Researcher: A tryptophan in a loop marks this site on a DUF2251 domain-containing protein from the Rhizobium/Agrobacterium group.

The target is: MQNAEPLLTSISDPDSGCSVLFEDNGHVAYAYLLAADGEIIGDVWLYNVGEPPAEPAWHDKEEMPFANPREFVREDLAFEFAKQPSDIVVLWKTHEQYGPMARIYLHSRLFGILSPGAKPGWSLLAAKNGPLARKLTSNFEELPAQT

The starting 94-residue minibinder is: MKLSEEELKLLVAFYRLAVELKAAYEQGIADELPLVFRLTENYTVWVNEIYFDDDDDTIVIDVTLENPDGEREALELIVDEDNNVRVREGDALQ

Computed backbone of the complex, before any changes:
Amino acid sequence: MQNAEPLLTSISDPDSGCSVLFEDNGHVAYAYLLAADGEIIGDVWLYNVGEPPAEPAWHDKEEMPFANPREFVREDLAFEFAKQPSDIVVLWKTHEQYGPMARIYLHSRLFGILSPGAKPGWSLLAAKNGPLARKLTSNFEELPAQT
Amino acid sequence: MKLSEEELKLLVAFYRLAVELKAAYEQGIADELPLVFRLTENYTVWVNEIYFDDDDDTIVIDVTLENPDGEREALELIVDEDNNVRVREGDALQ
């Protein structure tokens, strides 16, 4: 069995009422941006727990098909899975045009960014832009202004 | 409004399933139906049909959800262009 224990944790921003829901289901880890009313307004893939599939595994009865396929996964970066809620820290930045921006740290390393309407968000482990995550670049300290 | 942990797990699982299947459908990647997934540790879902509703510009995904007791429920996952996902029960399915 490849699974670590599942981890589900929520980190709220009291200023905006938004929250980040982080889930590692023992197969894959995602983060979700929830509006104050509970609507999912952003999402991003963060990591696969096991070896990346060659293609989406949605025909596999035992697991959800949501692991990111190998072509979209950086394999040159070592990291540790989240094991407990304190491994996930969210820093919030309010953008005048995009609203809340959640910066998601795993073991003190920036792993993902969520912003309202950015579907998907950005992930450190994304090798290239894909349907589950966009590539996180070194200039991501500020989001571009809307054009 | 607060959701239980189980409700949150189902919410995100349905959301992920819907968004991923929409993306595959739009890319022309189609597997033979039905597709079977373990939605959470306690639930299984069959994806029976995926189609585009051009009246609403949505992707509609007909599923059967099975709980741990083997009870089944027909649901529709409805996904719009912005990946907003709604879940509704099928008519007369109880």

How do they meet?

Modeller: The binder's first helix lies across target strand residues Y30, Y32, I40 and D43 and reaches that tryptophan, W58. Its first strand meets the same target loop at K61. All structures and binding effects here are computed, not measured, and may be mistaken.

Researcher: With that as the baseline, what does R to L at position 16 do?

Modeller: It is predicted to bind far worse. In the first helix, binder R16 rests against target Y30 and Y32 and forms a salt bridge with D43. Leucine cannot pair with an acid, which may explain why no reliable pose emerges.

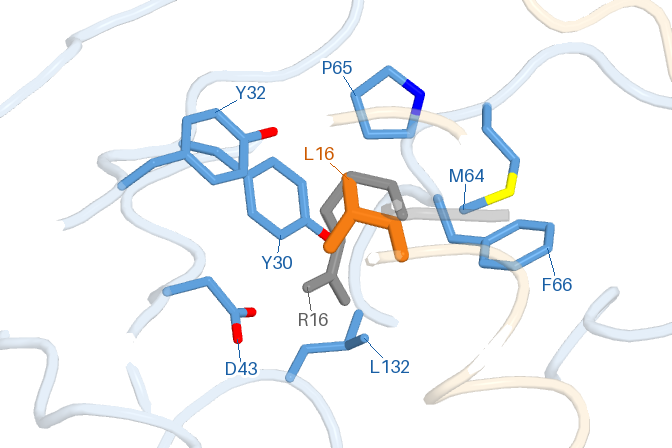
R to L at position 16 near target Y30, Y32 and D43, with the old side chain gray, the new orange and target residues blue. In every panel, a dashed line is a polar contact in that particular model; the text goes by what most predictions agree on, which may be fewer bonds.

Researcher: And D to Y at position 82, in a loop?

Modeller: It scores about level with the baseline. Either residue only grazes target K119. Binder F37 gains contact with target F66, without evident benefit, so the mutation is dropped.

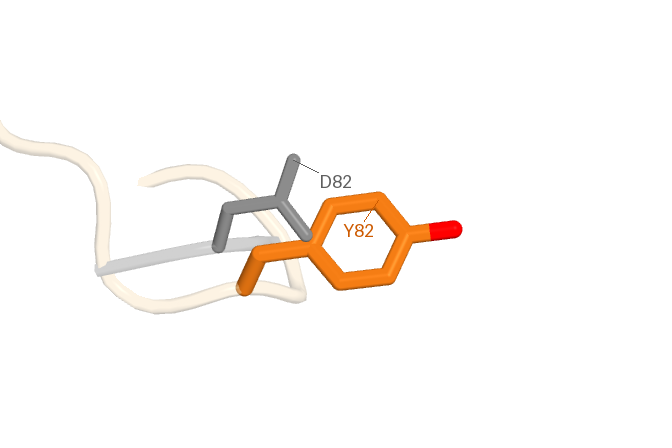
D to Y at position 82, with no target residue close enough to draw.

Researcher: What about A to F at position 13, Y to E at 15 and E to R at 20?

Modeller: That variant is expected to be a far weaker binder, and has no dependable pose. Binder Y15 hydrogen-bonds to target D43, which glutamate would probably repel. The other helix mutations, near target M64, W58 and F66, could also contribute.

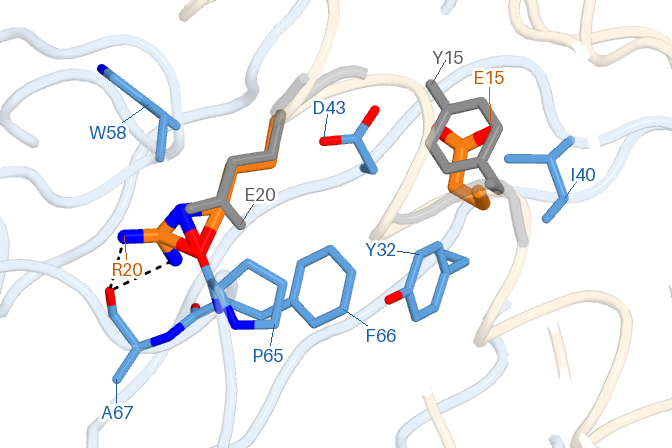
E to R at position 20 and Y to E at 15, with target Y32, D43, W58 and F66.

Researcher: Y to H at position 15, A to I at 30 and E to D at 32?

Modeller: This is predicted to bind better and becomes the baseline. The smaller ring of binder H15 keeps the contacts with target Y32 and I40 and the hydrogen bond to D43. In the binder's loop, I30 makes no lasting contact and D32 brushes target H59. Target W58 loses binder I29 but gains binder L21 and a backbone hydrogen bond with V36. That pairing may help, though no single mutation can take credit.

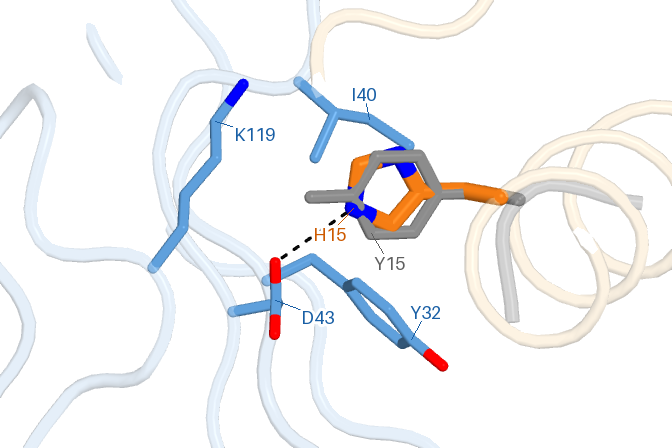
Y to H at position 15, with target Y32, I40 and D43.

Researcher: How about L to N at positions 8 and 11, with H to M at 15?

Modeller: It scores far below the baseline and cannot be placed reliably. Binder L8 sits against the target's L8 and L21, and binder L11 against target I40. Polar asparagines probably suit that greasy patch poorly, while methionine cannot donate a hydrogen bond to target D43.

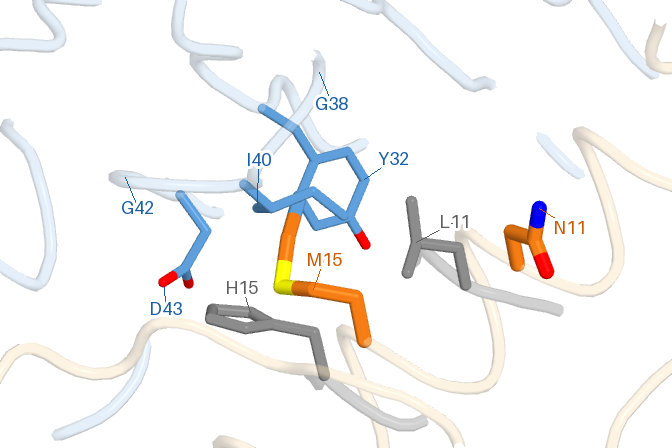
H to M at position 15 and L to N at 11, with target Y32, I40 and D43.

Researcher: A to V at position 23, L to I at 35 and F to Y at 37?

Modeller: The variant is predicted to bind much worse, with no trustworthy pose. Binder strand residues L35 and F37 both lean on target W58, while binder A23 skims target P131. Added branching or a hydroxyl may spoil that fit, but the effects cannot be separated.

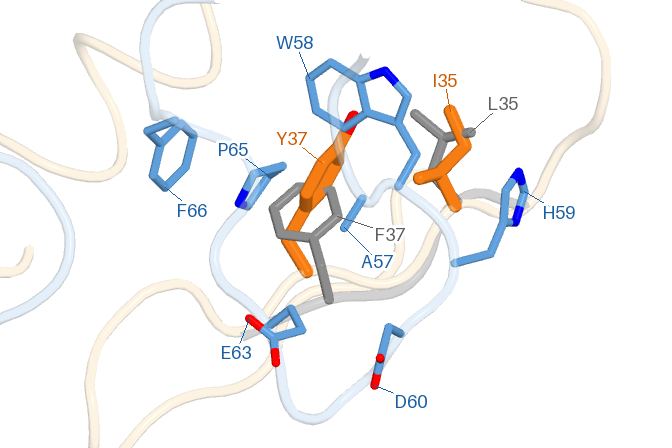
F to Y at position 37 and L to I at 35, laid onto the earlier pose beside target W58, P65 and F66.

Researcher: What does K to R at position 9 do?

Modeller: It is predicted to bind about equally well, and the baseline stays. This helix position keeps its contact with target L8 and adds a salt bridge to target E23. The cost of pulling both charges from water may offset their attraction.

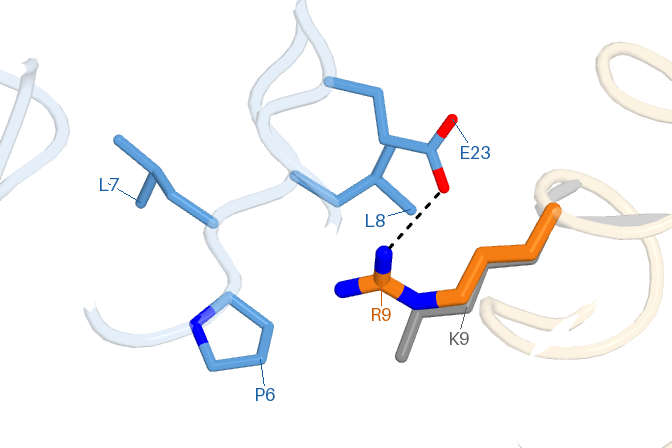
K to R at position 9, with target L8 and E23.

Researcher: M to W at position 1, L to S at 39 and E to R at 41?

Modeller: That scores far below the baseline. Binder L39 lies against target F66, whereas serine only grazes target M64. Neither new loop residue, W1 or R41, holds a contact, so lost hydrophobic packing is a plausible but unproven cause.

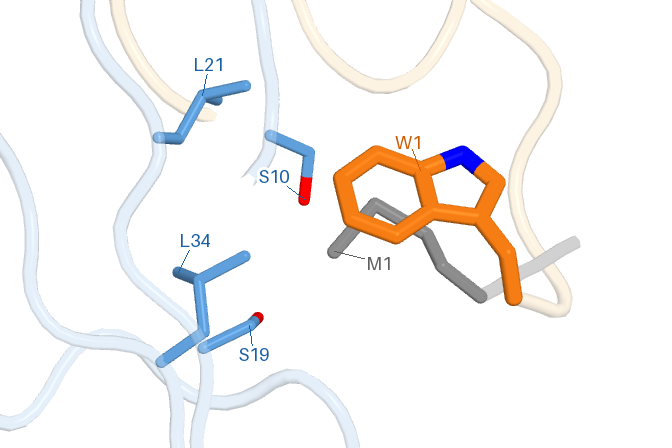
M to W at position 1, with target S10, S19, L21 and L34.

Researcher: L to F at positions 8 and 35, with R to D at 16?

Modeller: It is expected to be a much weaker binder, and its placement is uncertain. Binder R16 now touches target Y30 and F66 and hydrogen-bonds to Y32. Aspartate is shorter and oppositely charged, and the phenylalanines might crowd target L21 and W58.

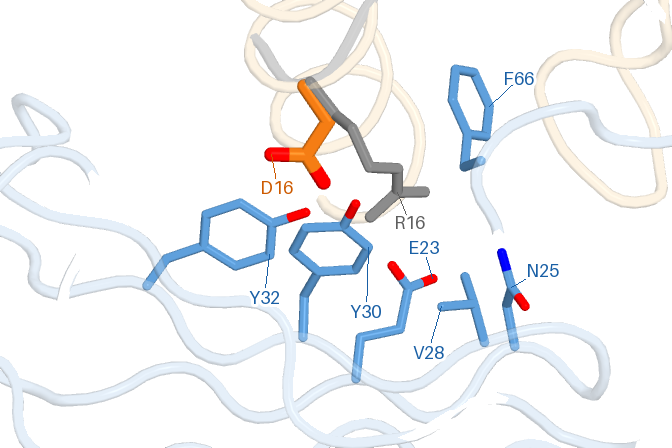
R to D at position 16, laid onto the earlier pose beside target E23, Y30, Y32 and F66.

Researcher: K to R at position 9 again, with E to T at 20 and T to I at 44?

Modeller: This scores above the baseline, and all three are kept. Binder R9 again pairs with target E23. T20 gives up glutamate's hydrogen bond to target Y30 and lightly touches W58, F66 and L132, while I44, in the binder's second strand, settles against target K61. Since R9 alone changes little, the gain may involve that packing or removing a charge from hydrophobic surroundings.

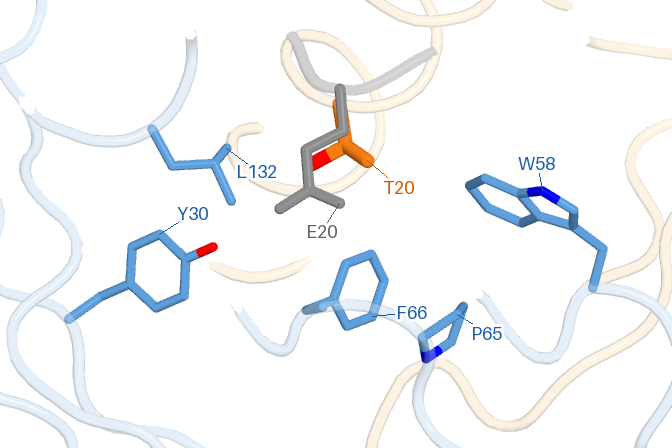
E to T at position 20, with target Y30, W58, F66 and L132.

Researcher: L to W at position 21, V to W at 36 and R to V at 38?

Modeller: It is predicted to bind far worse, without a credible pose. Binder V36 and R38 pair backbone to backbone with the target loop between W58 and E63, and binder L21 touches W58. Two bulky tryptophans might obstruct that close approach, and valine lacks arginine's side-chain hydrogen bond to the backbone of target K61.

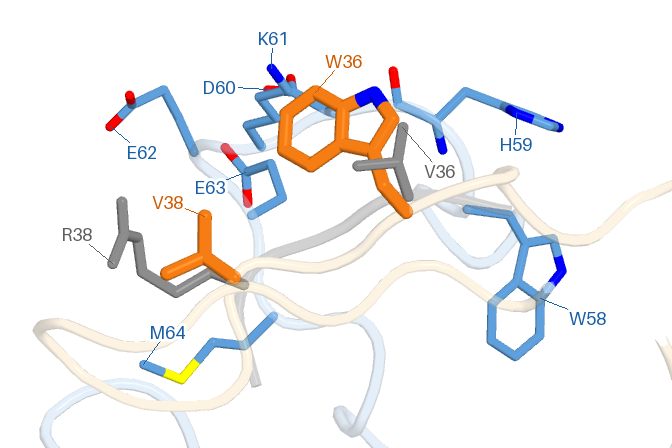
V to W at position 36 and R to V at 38, laid onto the earlier pose along target W58 to M64.

Researcher: K to S at position 2, I to K at 29 and F to Y at 37?

Modeller: This is expected to be a weaker binder. Position 2 stays clear of the target, and binder K29 brushes target W58. Binder Y37 keeps target P65 but loses W58, as does binder L35, and V36 loses backbone bonds to target W58 and H59. That hints at a disturbed strand.

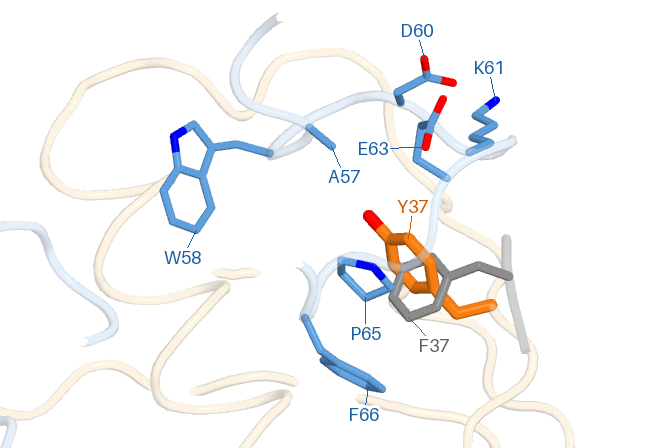
F to Y at position 37, with target W58, P65 and F66.

Researcher: And I to K at position 29 alone?

Modeller: It is expected to be a stronger binder and becomes the baseline. Isoleucine has no stable contact and lysine only skims target W58, so the contacts do not explain the gain. The previous loss probably comes from position 2 or 37.

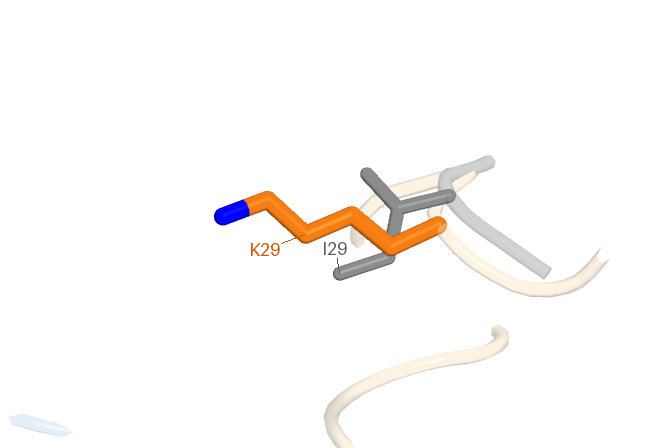
I to K at position 29, with no target residue close enough to draw.

Researcher: L to I at position 11, L to K at 21 and F to I at 37?

Modeller: It scores far below the baseline. Binder I11 still meets target I40, but binder K21 trades packing against target W58 for a hydrogen bond to its backbone. Binder positions 35 and 37 also lose W58, suggesting that this tryptophan needs hydrophobic cover.

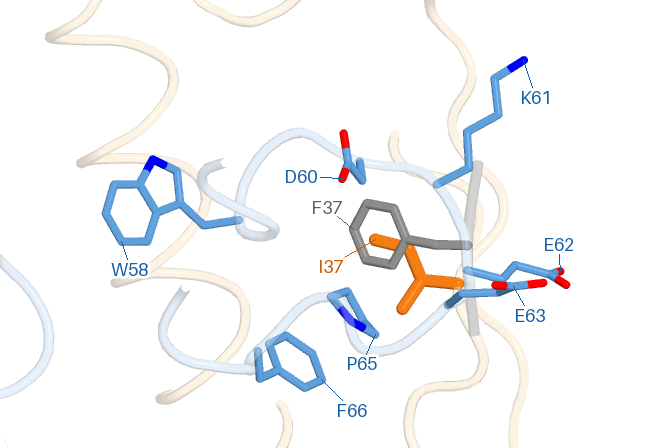
F to I at position 37, with target W58, P65 and F66.

Researcher: R to N at position 9, L to D at 17 and K to G at 29?

Modeller: That is predicted to bind much worse. Binder N9 loses target L8, and G29 no longer reaches target W58. Binder D17 puts a charge against target F66, which also loses binder L39. Burying that charge may be costly, though its effect is not isolated.

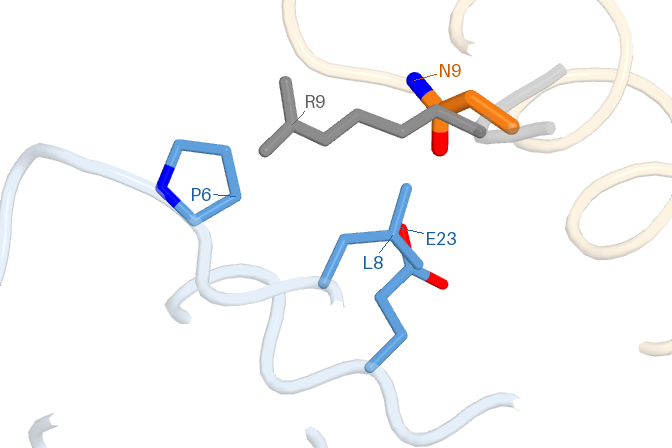
R to N at position 9, with target P6, L8 and E23.

Researcher: What about F to Y at position 37 by itself?

Modeller: It is expected to be a far weaker binder. Tyrosine still touches target W58 and P65 and hydrogen-bonds to the W58 backbone, but loses F66. Binder V36 loses its backbone bonds to target W58 and D60. The hydroxyl seems to fit poorly here, which may contribute to the earlier losses with Y37.

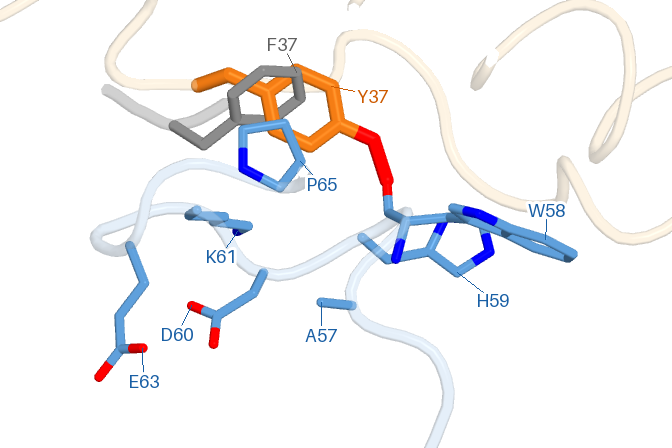
F to Y at position 37, with target W58, H59, D60 and P65.

Researcher: A to G at position 24?

Modeller: It scores below the baseline. Alanine's faint contact with target W58 disappears. Glycine also tends to destabilize helices, so the loss may reflect a looser first helix.

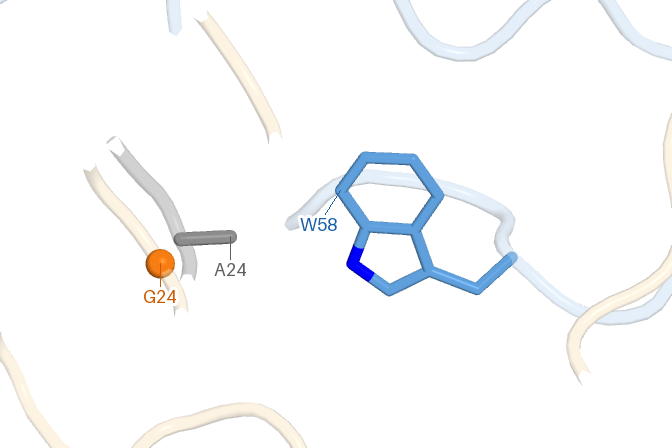
A to G at position 24, with target W58.

Researcher: V to A at position 12, T to I at 20 and F to Y at 37?

Modeller: The variant is predicted to bind far worse. Binder A12 still meets target Y32, I20 adds target L132, and binder R38 gains a salt bridge with target E62. Yet binder positions 37 and 39 both lose target F66. Y37 alone causes a large drop, and the new contacts apparently cannot compensate.

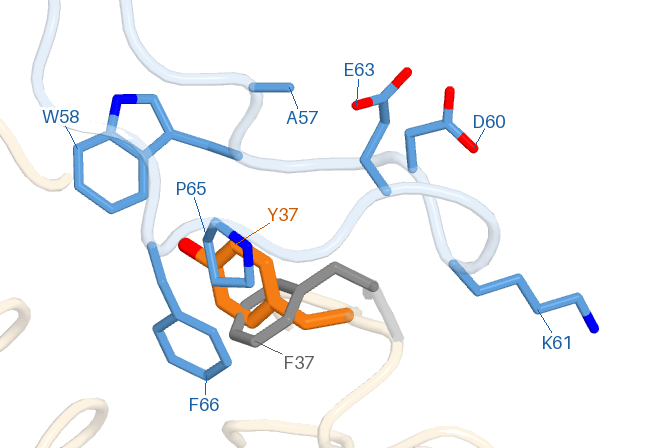
F to Y at position 37, with target W58, E63, P65 and F66.

Researcher: Which design comes out best?

Modeller: The one carrying R9, H15, T20, K29, I30, D32 and I44. It is predicted to bind far better than the start, with a confidently modelled interface.

Its sequence is: MKLSEEELRLLVAFHRLAVTLKAAYEQGKIDDLPLVFRLTENYIVWVNEIYFDDDDDTIVIDVTLENPDGEREALELIVDEDNNVRVREGDALQ

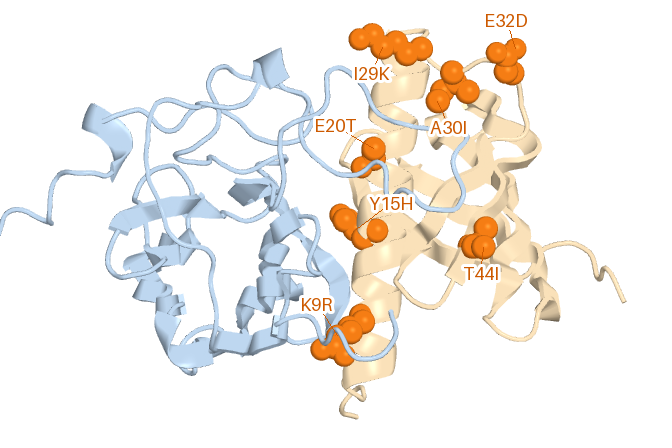
The final complex, with the target pale blue, the binder pale orange and side chains that differ from the start as orange spheres.

Researcher: So what does this target want from a binder?

Modeller: The predictions favor a helix with aliphatic residues at 8, 11 and 12 against target L21, I40 and Y32, a hydrogen-bonding ring at 15 for target D43, and arginine at 16 among target E23, Y30 and Y32. They favor uncharged, largely hydrophobic cover for target W58 and F66, from binder L17, T20, L21, L35, L39 and especially F37. Binder V36 and R38 pair with the target loop's backbone, I44 rests on target K61, and lysine is preferred to isoleucine at 29.

They disfavor tyrosine at 37, leucine at 16 and glycine at 24. Less certainly, since those mutations come in groups, they disfavor charged or strongly polar residues on the hydrophobic patches and extra bulk along the paired strand.